# Design review of a nanobody against a winged helix-turn-helix regulator

The starting design was a 116-residue nanobody (VHH) that sat across helices and an adjoining loop of its target, a winged helix-turn-helix transcriptional regulator from Candidatus Lokiarchaeota archaeon. All structures and outcomes here came from computation, and none was measured in an experiment.

Target sequence: MKPQDVEKNIQALNKVANRIINDIESEEEEDSTEDSDEETVDEIKRLIVNLLNGTEMSTPELRRYFKLSNTQIWKIMYDLENSHQIKRTDKKEGRAVVWTAN

Starting nanobody: QVQLVESGGGLVRTGGSLRLSCAASGSTSDILFRKWYRQAPGLQREWIATILRDGTVHYASSVEGRFTGSRENEETVYLYLNNLEPEDTAVYYCEVLERSTDRNYWGQGTQVTVSS

Here is the predicted structure of the unmutated complex.
């Protein structure tokens, strides 16, 4: 798979999220600051948990695959770890944490 | 809806090789990754490999170095099985996540039998 194919997948996910955000904003005139990213984040969380079921991947690999910032990926992994959906393995890739699903 | 068909299994002697295929049809543009599992009689399914859309492949330690996964296109992935051992005898399954339903789908599987 080429890098352009991965980017297209992420762009498709963002387009779906943007449609949902636009619908919410048109219904809620004054509360346009509501965290519309929550629905997009929830979808990415579900994809990560499914991907890691069986698979071990490092934080940088997940960040690159889903085209996320460092802040975004760590918030997601922290939330997933605290809800016991993922765990750290005893493997390391350099200093990177390697994850799998519970 | 996505449909999966695994194929390429068969009977082979120890040390032999096979190429398994997983062909997807239907809503294939929703497929971000494909996984290979295997299940021997009386055992739980064992994860073997994950093939990402960018062509990257992750392997279980039990098969790393002997098995090679590859992505042919949007519809088809392969798993090349080399240096097969009797312990590799199993039904091999391909799995996808259908994003619209948030459900995992499996094919019917393809039998691999390794004789000594």

Residues are numbered sequentially along each chain, not by an antibody scheme. In the binder's CDR1, Leu32 and Phe33 lay against target Leu47, Asn50 and Leu51, while Lys35 hydrogen-bonded to the target backbone where a helix runs into the loop. Framework residues Tyr37 and Trp47 met that loop. CDR2 covered target Thr55, Met57, Glu61 and Tyr65 and reached Val6 and Asn9, and CDR3 engaged target Arg46, Leu47 and Asn50.

Each trial made two mutations in the binder, starting from the best design so far, and was judged against that design.

## Trial 1: Lys35 to His, Asp54 to Pro

Lys35 in CDR1 had hydrogen-bonded to the backbone of target Asn50, Leu51 and Asn53, and Asp54 in CDR2 had rested against target Val6 and Tyr65. The calculation strongly disfavored histidine and proline in their place. No reliable pose emerged. Histidine may be too short to reach that backbone, and proline may have distorted CDR2.

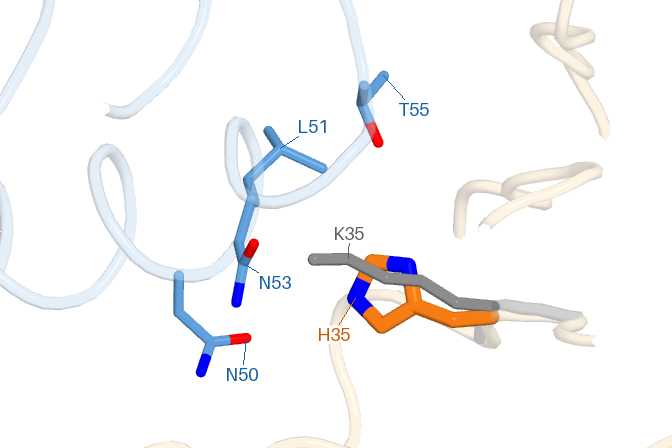
Binder Lys35 to His beside target Asn50, Leu51 and Asn53, with the old side chain gray, the new one orange and target residues blue. Throughout, dashed lines are the polar contacts of just the one model drawn; the text counts only contacts that most of the models share.

## Trial 2: Leu32 to Ile, Lys35 to Pro

Leu32 had touched target Leu47 and made a backbone hydrogen bond to target Tyr65, while Lys35 held the end of the target helix. By the model, the variant was far less likely to bind, and it could not be placed with confidence. Proline lacks lysine's amino group and can disrupt a strand, a plausible cause, although isoleucine may have contributed.

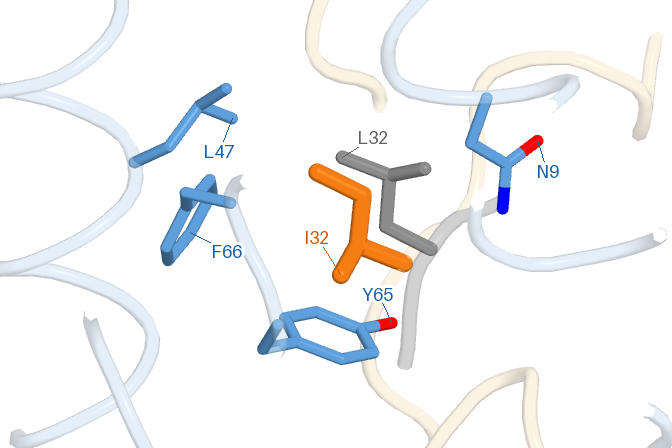
Binder Leu32 to Ile near target Leu47, Tyr65 and Phe66.

## Trial 3: Arg53 to Met, Arg103 to Gln

Arg53 in CDR2 had hydrogen-bonded to target Asn9 and, through its backbone, to Tyr65. Arg103 in CDR3 had no lasting contact. The calculation favored the pair, and both mutations were carried forward. Met53 gave up the bond to Asn9 but lay against both target residues and kept the backbone bond, while Gln103 stayed off the target. Flexible, nonpolar methionine may suit the tyrosine ring, but its effect was not isolated.

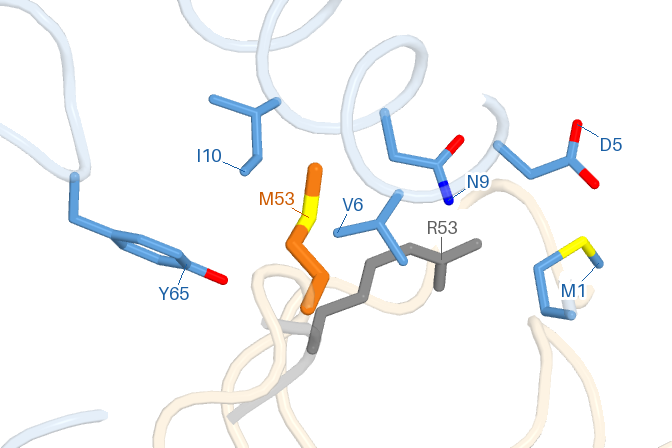
Binder Arg53 to Met near target Val6, Asn9 and Tyr65.

## Trial 4: Leu32 to Val, Phe33 to Glu

These CDR1 neighbors had together covered target Leu47, Asn50 and Leu51. With valine and glutamate, binding was much less likely by the model. Val32 kept leucine's contacts, but Glu33 touched only target Leu51, and binder Tyr37 lost its bond to the backbone of target Asn53. A charge pressed against leucine probably cost more than new CDR3 contacts with target Glu43 and Arg46 returned.

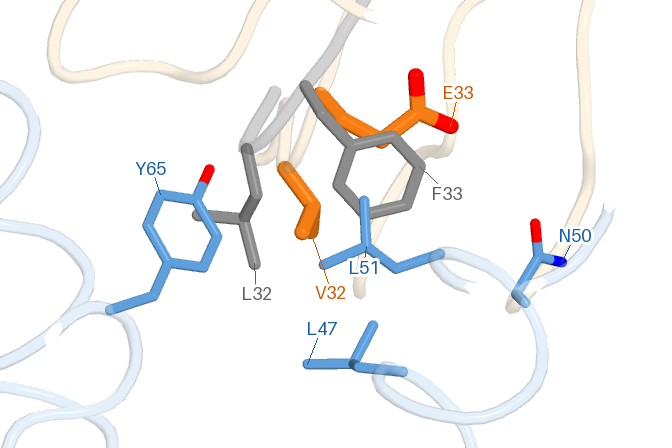
Binder Leu32 to Val and Phe33 to Glu with target Leu47, Asn50, Leu51 and Tyr65.

## Trial 5: Met53 to Arg, Asp54 to Tyr

In CDR2, Met53 had leaned on target Asn9 and Tyr65, while Asp54 only grazed target Val6 and Tyr65. Restoring arginine alongside a new tyrosine was disfavored by the calculation. The binder shifted, both new residues met target Tyr65, and Arg53 did not recover its bond to target Asn9. Two bulky neighbors may have competed for the same surface.

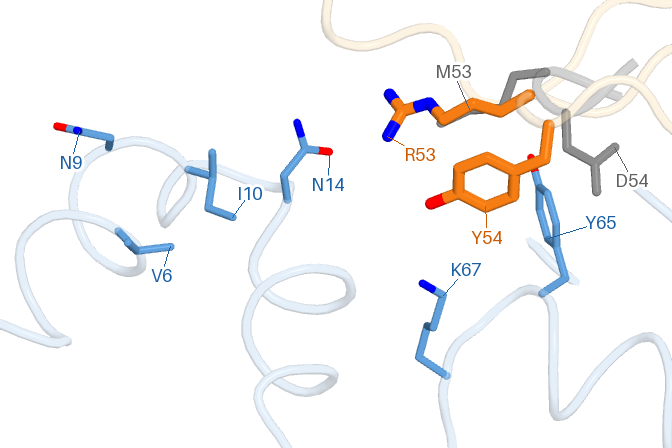
Binder Met53 to Arg and Asp54 to Tyr with target Val6, Asn9 and Tyr65.

## Trial 6: Leu32 to Phe, Lys35 to Arg

Both mutations enlarged CDR1 residues, Leu32 on target Leu47 and Lys35 at the target's helix end. The calculation disfavored them by a wide margin. Yet Phe32 added contacts with target Leu13, Tyr65 and Phe66, and Arg35 kept the backbone bonds and added a bond to target Thr55. The pose moved, and binder Met53 left target Asn9. The contacts do not explain so large a loss, though crowding is possible.

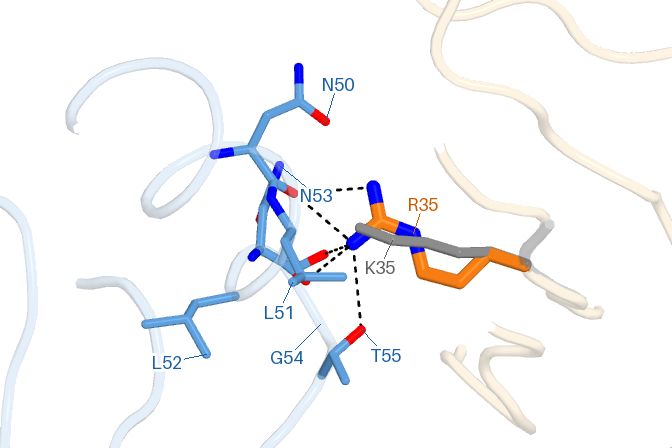
Binder Lys35 to Arg beside target Asn50, Leu51, Asn53 and Thr55.

## Trial 7: Leu52 to Glu, Leu97 to Gly

Binder Leu52 in CDR2 had lain against target Tyr65, and Leu97 in CDR3 against target Asn50. The model rated this variant far less likely to bind and gave no dependable pose. Glutamate brought charge to a largely nonpolar patch and glycine removed a side chain altogether, so either could have undermined the fit.

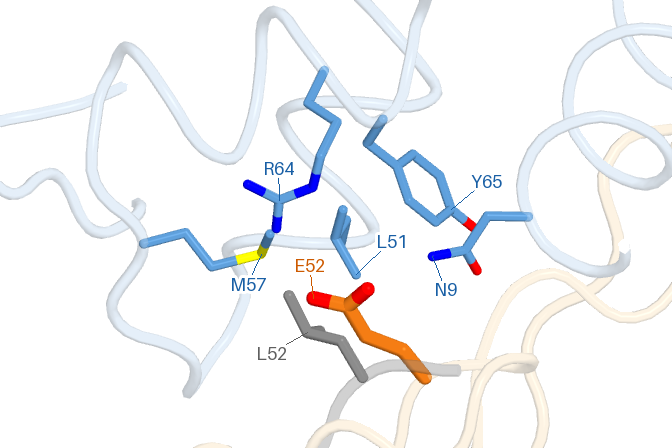
Binder Leu52 to Glu near target Leu51, Met57 and Tyr65.

## Trial 8: Leu32 to Ser, Phe33 to Ile

Leu32 had linked target Leu47 and Tyr65, and Phe33 had covered target Asn50 and Leu51. The smaller replacements were heavily disfavored by the calculation. Ser32 merely brushed target Tyr65, without the backbone bond, and Ile33 met target Leu51, Met57 and Tyr65 in a shifted pose. CDR2 contacts were rearranged too, suggesting that the original pair helped to position the whole binder.

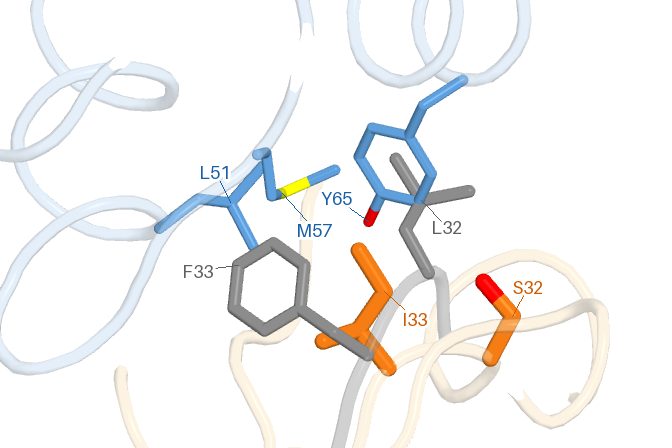
Binder Leu32 to Ser and Phe33 to Ile with target Leu51, Met57 and Tyr65.

## Trial 9: Leu97 to Ile, Asp102 to Glu

In CDR3, Leu97 had touched target Asn50, and Asp102 had formed a salt bridge with target Arg46. The variant was much less likely to bind, by the model. Ile97 lost steady contact, while Glu102 kept the bridge but approached the like charge of target Glu43. Binder Arg99 lost a salt bridge to that glutamate, and binder Met53 its backbone bond to target Tyr65. Isoleucine's branching near the backbone, charge repulsion or both may have been responsible.

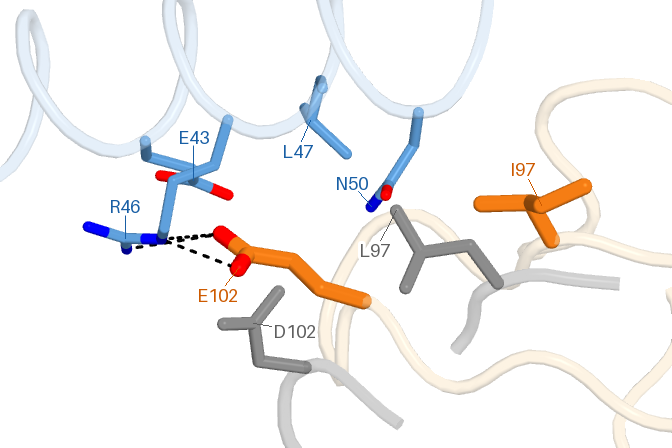
Binder Leu97 to Ile and Asp102 to Glu with target Glu43, Arg46 and Asn50.

## Trial 10: Leu32 to Ile, Asn104 to Tyr

Leu32 had rested on target Leu47, and Asn104 in CDR3 had hydrogen-bonded to target Asn50. This combination was strongly disfavored by the calculation. Ile32 no longer reached target Leu47, and Tyr104 bonded to target Asn53 instead. Binder Lys35 and Tyr37 lost bonds to the backbone of target Leu51 and Asn53, respectively, so the new shapes probably disturbed the fit at the helix end.

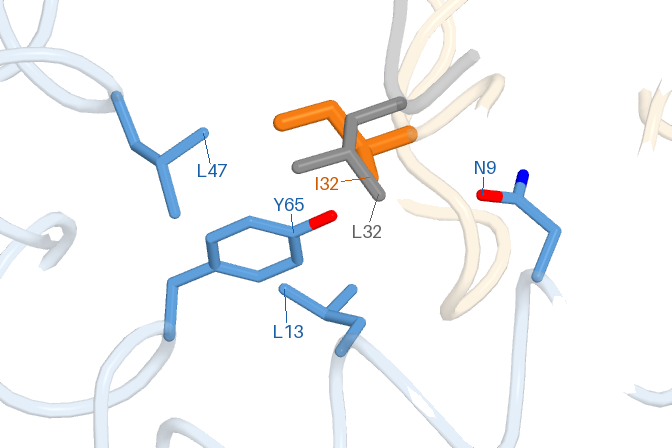
Binder Leu32 to Ile near target Leu13, Leu47 and Tyr65.

## Trial 11: Phe33 to His, Met53 to Leu

Phe33 had sat on target Asn50 and Leu51, and Met53 on target Asn9 and Tyr65. By the model, the mutations made binding less likely. His33 stayed on target Leu51 and hydrogen-bonded to Asn50, the Leu53 side chain moved to target Val6, and binder Tyr37 lost its bond to the target loop. A smaller, more polar ring may replace phenylalanine only in part, though leucine could share the blame.

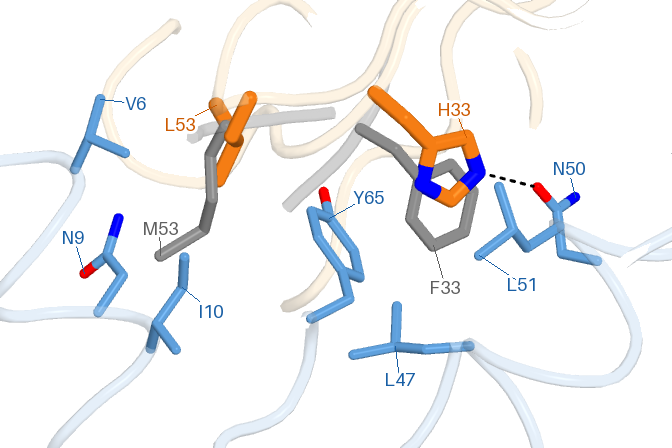
Binder Phe33 to His and Met53 to Leu with target Val6, Asn50, Leu51 and Tyr65.

## Trial 12: Arg34 to Tyr, Asp102 to Glu

Arg34 in CDR1 had made no persistent contact, and Asp102 had paired with target Arg46. The variant was more likely to bind, by the model, and became the best design so far. Tyr34 made no steady contact either, and Glu102 kept the salt bridge, again close to target Glu43. The pose shifted so that binder Leu32 gained target Tyr65 and Phe66, while the binder's Met53 side chain left target Asn9 and Tyr65.

Tyr34 may have acted indirectly by reseating CDR1. Since Glu102 also appeared in trial 9, that loss more probably came from Ile97 or the combination.

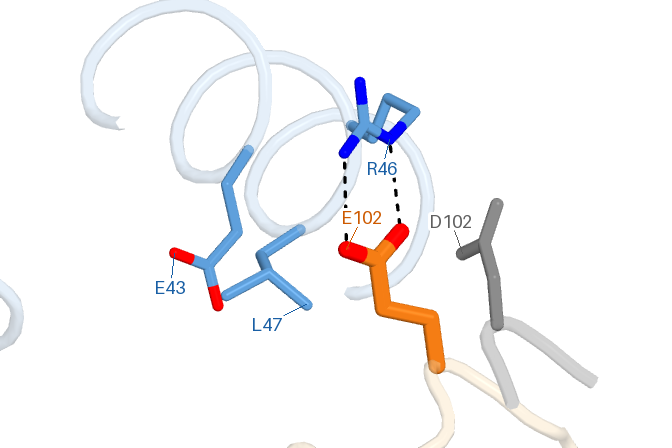
Binder Asp102 to Glu beside target Glu43, Arg46 and Leu47.

## Trial 13: Glu95 to Leu, Leu97 to Ile

Both CDR3 residues had met target Asn50, Glu95 only faintly. The calculation disfavored their replacement. Leu95 had no stable contact, and although Ile97 still touched target Asn50, the binder moved and its Leu32 lost target Phe66. A change of shape in CDR3 thus seemed able to loosen CDR1.

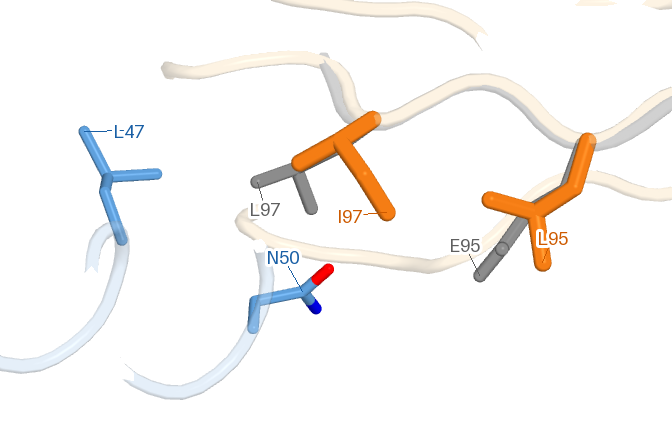
Binder Glu95 to Leu and Leu97 to Ile with target Leu47 and Asn50.

## Trial 14: Phe33 to Leu, His58 to Tyr

Phe33 had covered target Asn50 and Leu51, while His58 in CDR2 had lain on target Thr55 and Met57 and hydrogen-bonded to Glu61. Binding became far less likely by the model, with no trustworthy pose to inspect. Tyrosine may be too long for histidine's niche, and leucine lacks phenylalanine's broad face.

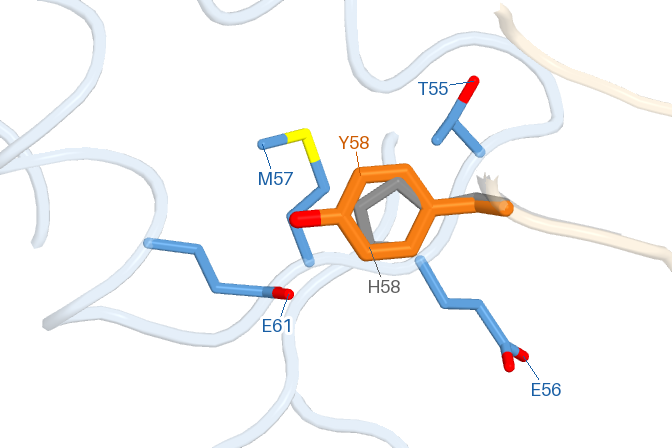
Binder His58 to Tyr near target Thr55, Glu56, Met57 and Glu61.

## Trial 15: Asp54 to Asn, Thr56 to Val

In CDR2, Asp54 had touched target Tyr65, and Thr56 had no regular partner. These mutations were favored by the calculation, and both were kept. Asn54 remained on target Tyr65, and Val56 just grazed target Glu61. The contacts changed too little to explain the gain, although removing a negative charge in the region of that glutamate may have helped.

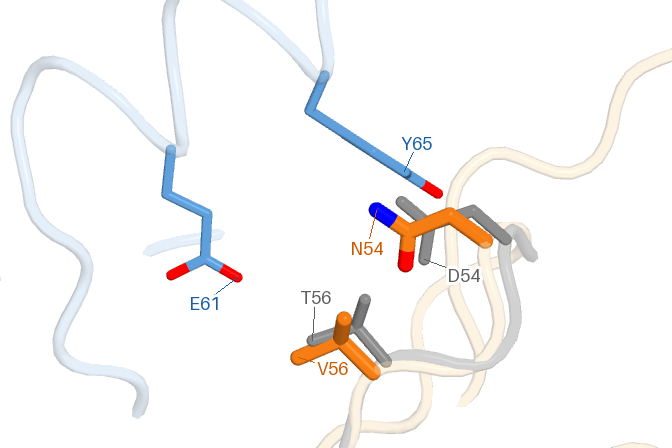
Binder Asp54 to Asn and Thr56 to Val with target Glu61 and Tyr65.

## Trial 16: Arg99 to Leu, Asn104 to Tyr

In CDR3, Arg99 had formed a salt bridge with target Glu43 and lain along Leu47, and Asn104 had bonded to target Asn50. The calculation weighed heavily against this pair. Leu99 touched both of arginine's partners without the bridge, and Tyr104 still bonded to target Asn50. The pose shifted, and the binder's Leu32 side chain left target Tyr65 and Phe66. Lost charge pairing and added bulk are both plausible causes.

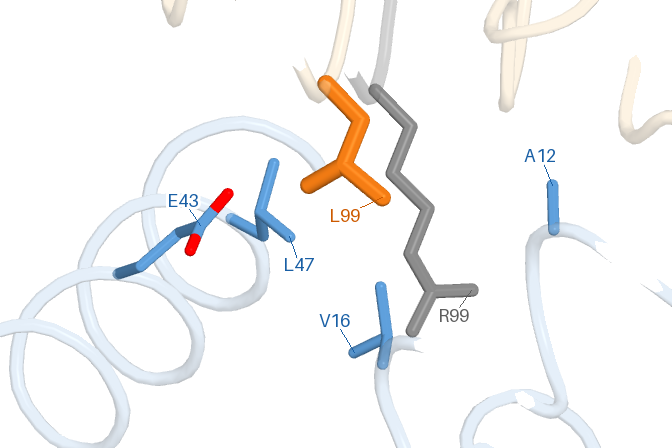
Binder Arg99 to Leu near target Glu43 and Leu47.

## Trial 17: Leu32 to Glu, Leu97 to Phe

Leu32 had nestled among target Leu47, Tyr65 and Phe66, with Leu97 against target Asn50. The model found the variant much less likely to bind. Glu32 kept the backbone bond and target Leu47 but lost the packing against both aromatic residues, while Phe97 added a contact with Leu47. A carboxylate probably suited this nonpolar patch poorly, and the new ring may have crowded it.

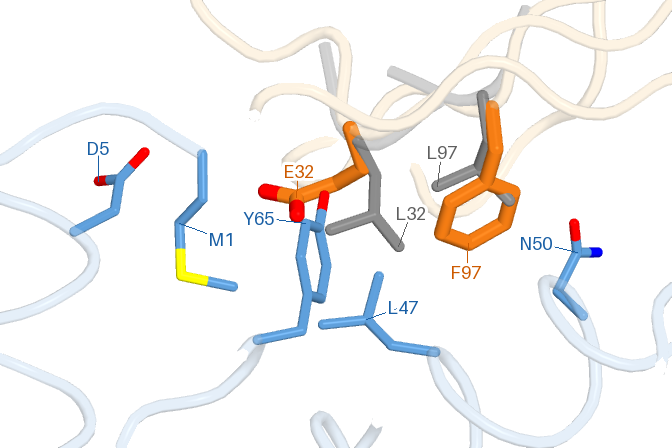
Binder Leu32 to Glu and Leu97 to Phe with target Leu47, Asn50 and Tyr65.

## Trial 18: Leu32 to Trp, Glu102 to Tyr

Leu32 had occupied the same nonpolar patch, and Glu102 had paired with target Arg46 near Glu43. Aromatic residues at both sites were strongly disfavored by the calculation. Trp32 kept target Leu47 and Phe66 but held Tyr65 only by the backbone bond. Tyr102 touched target Glu43 and Arg46 with no salt bridge, and binder Arg99 left target Leu47. The lost bridge or tryptophan's size may have outweighed any relief from repulsion.

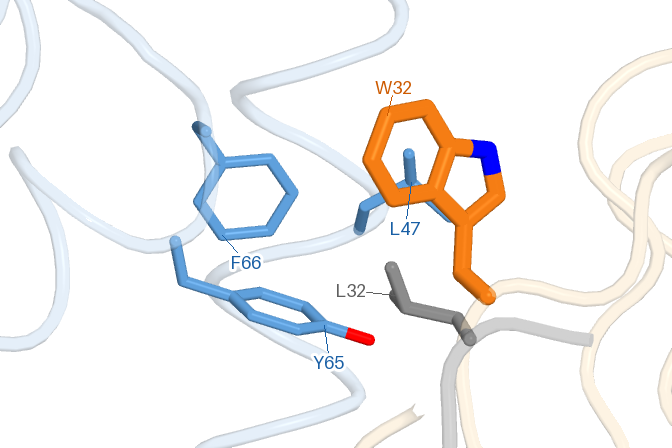
Binder Leu32 to Trp beside target Leu47, Tyr65 and Phe66.

## The final design

The best design overall came from trial 15. It carried Arg34 to Tyr, Arg53 to Met, Asp54 to Asn, Thr56 to Val, Asp102 to Glu and Arg103 to Gln. By the model it was far more likely to bind than the starting nanobody, and its interface was predicted with confidence.

Final sequence: QVQLVESGGGLVRTGGSLRLSCAASGSTSDILFYKWYRQAPGLQREWIATILMNGVVHYASSVEGRFTGSRENEETVYLYLNNLEPEDTAVYYCEVLERSTEQNYWGQGTQVTVSS

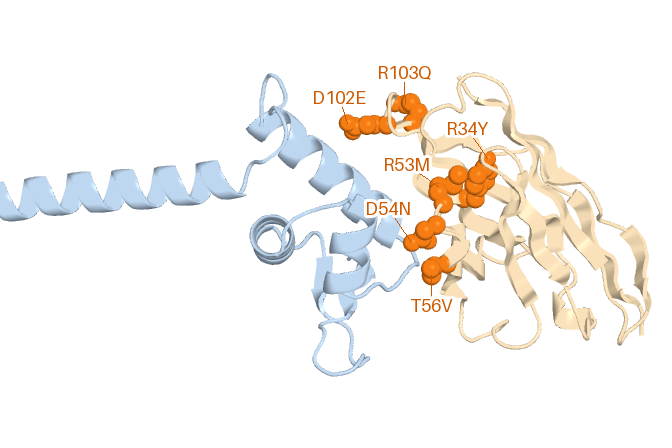
The final complex, with the target pale blue, the binder pale orange and side chains that differ from the start as orange spheres.

## What this target wants from a binder

The predictions favored keeping the center of the interface and adjusting its edges, although paired mutations leave each single preference an inference. At the center, they favored a medium-sized nonpolar residue, Leu32, against target Leu47, Tyr65 and Phe66, and an aromatic Phe33 and an aliphatic Leu97 over target Asn50. The slender Lys35 supplied hydrogen bonds to the target backbone at the helix end. In CDR2, nonpolar Leu52 covered target Leu51, Met57 and Tyr65, and His58 bonded to target Glu56 and Glu61. Binder Trp47 and Thr50 held the target loop but were never varied.

In CDR3, the favored designs set a positive Arg99 against target Glu43, an acidic residue at 102 against target Arg46, and a small polar Asn104 against target Asn50. Every predicted gain included removing a charge at a peripheral binder position (34, 53, 54 or 103). The calculations argued against acidic residues on the nonpolar patch, resizing or rebranching the central side chains, and trading salt bridges for bulk, even when the larger residue touched more of the target.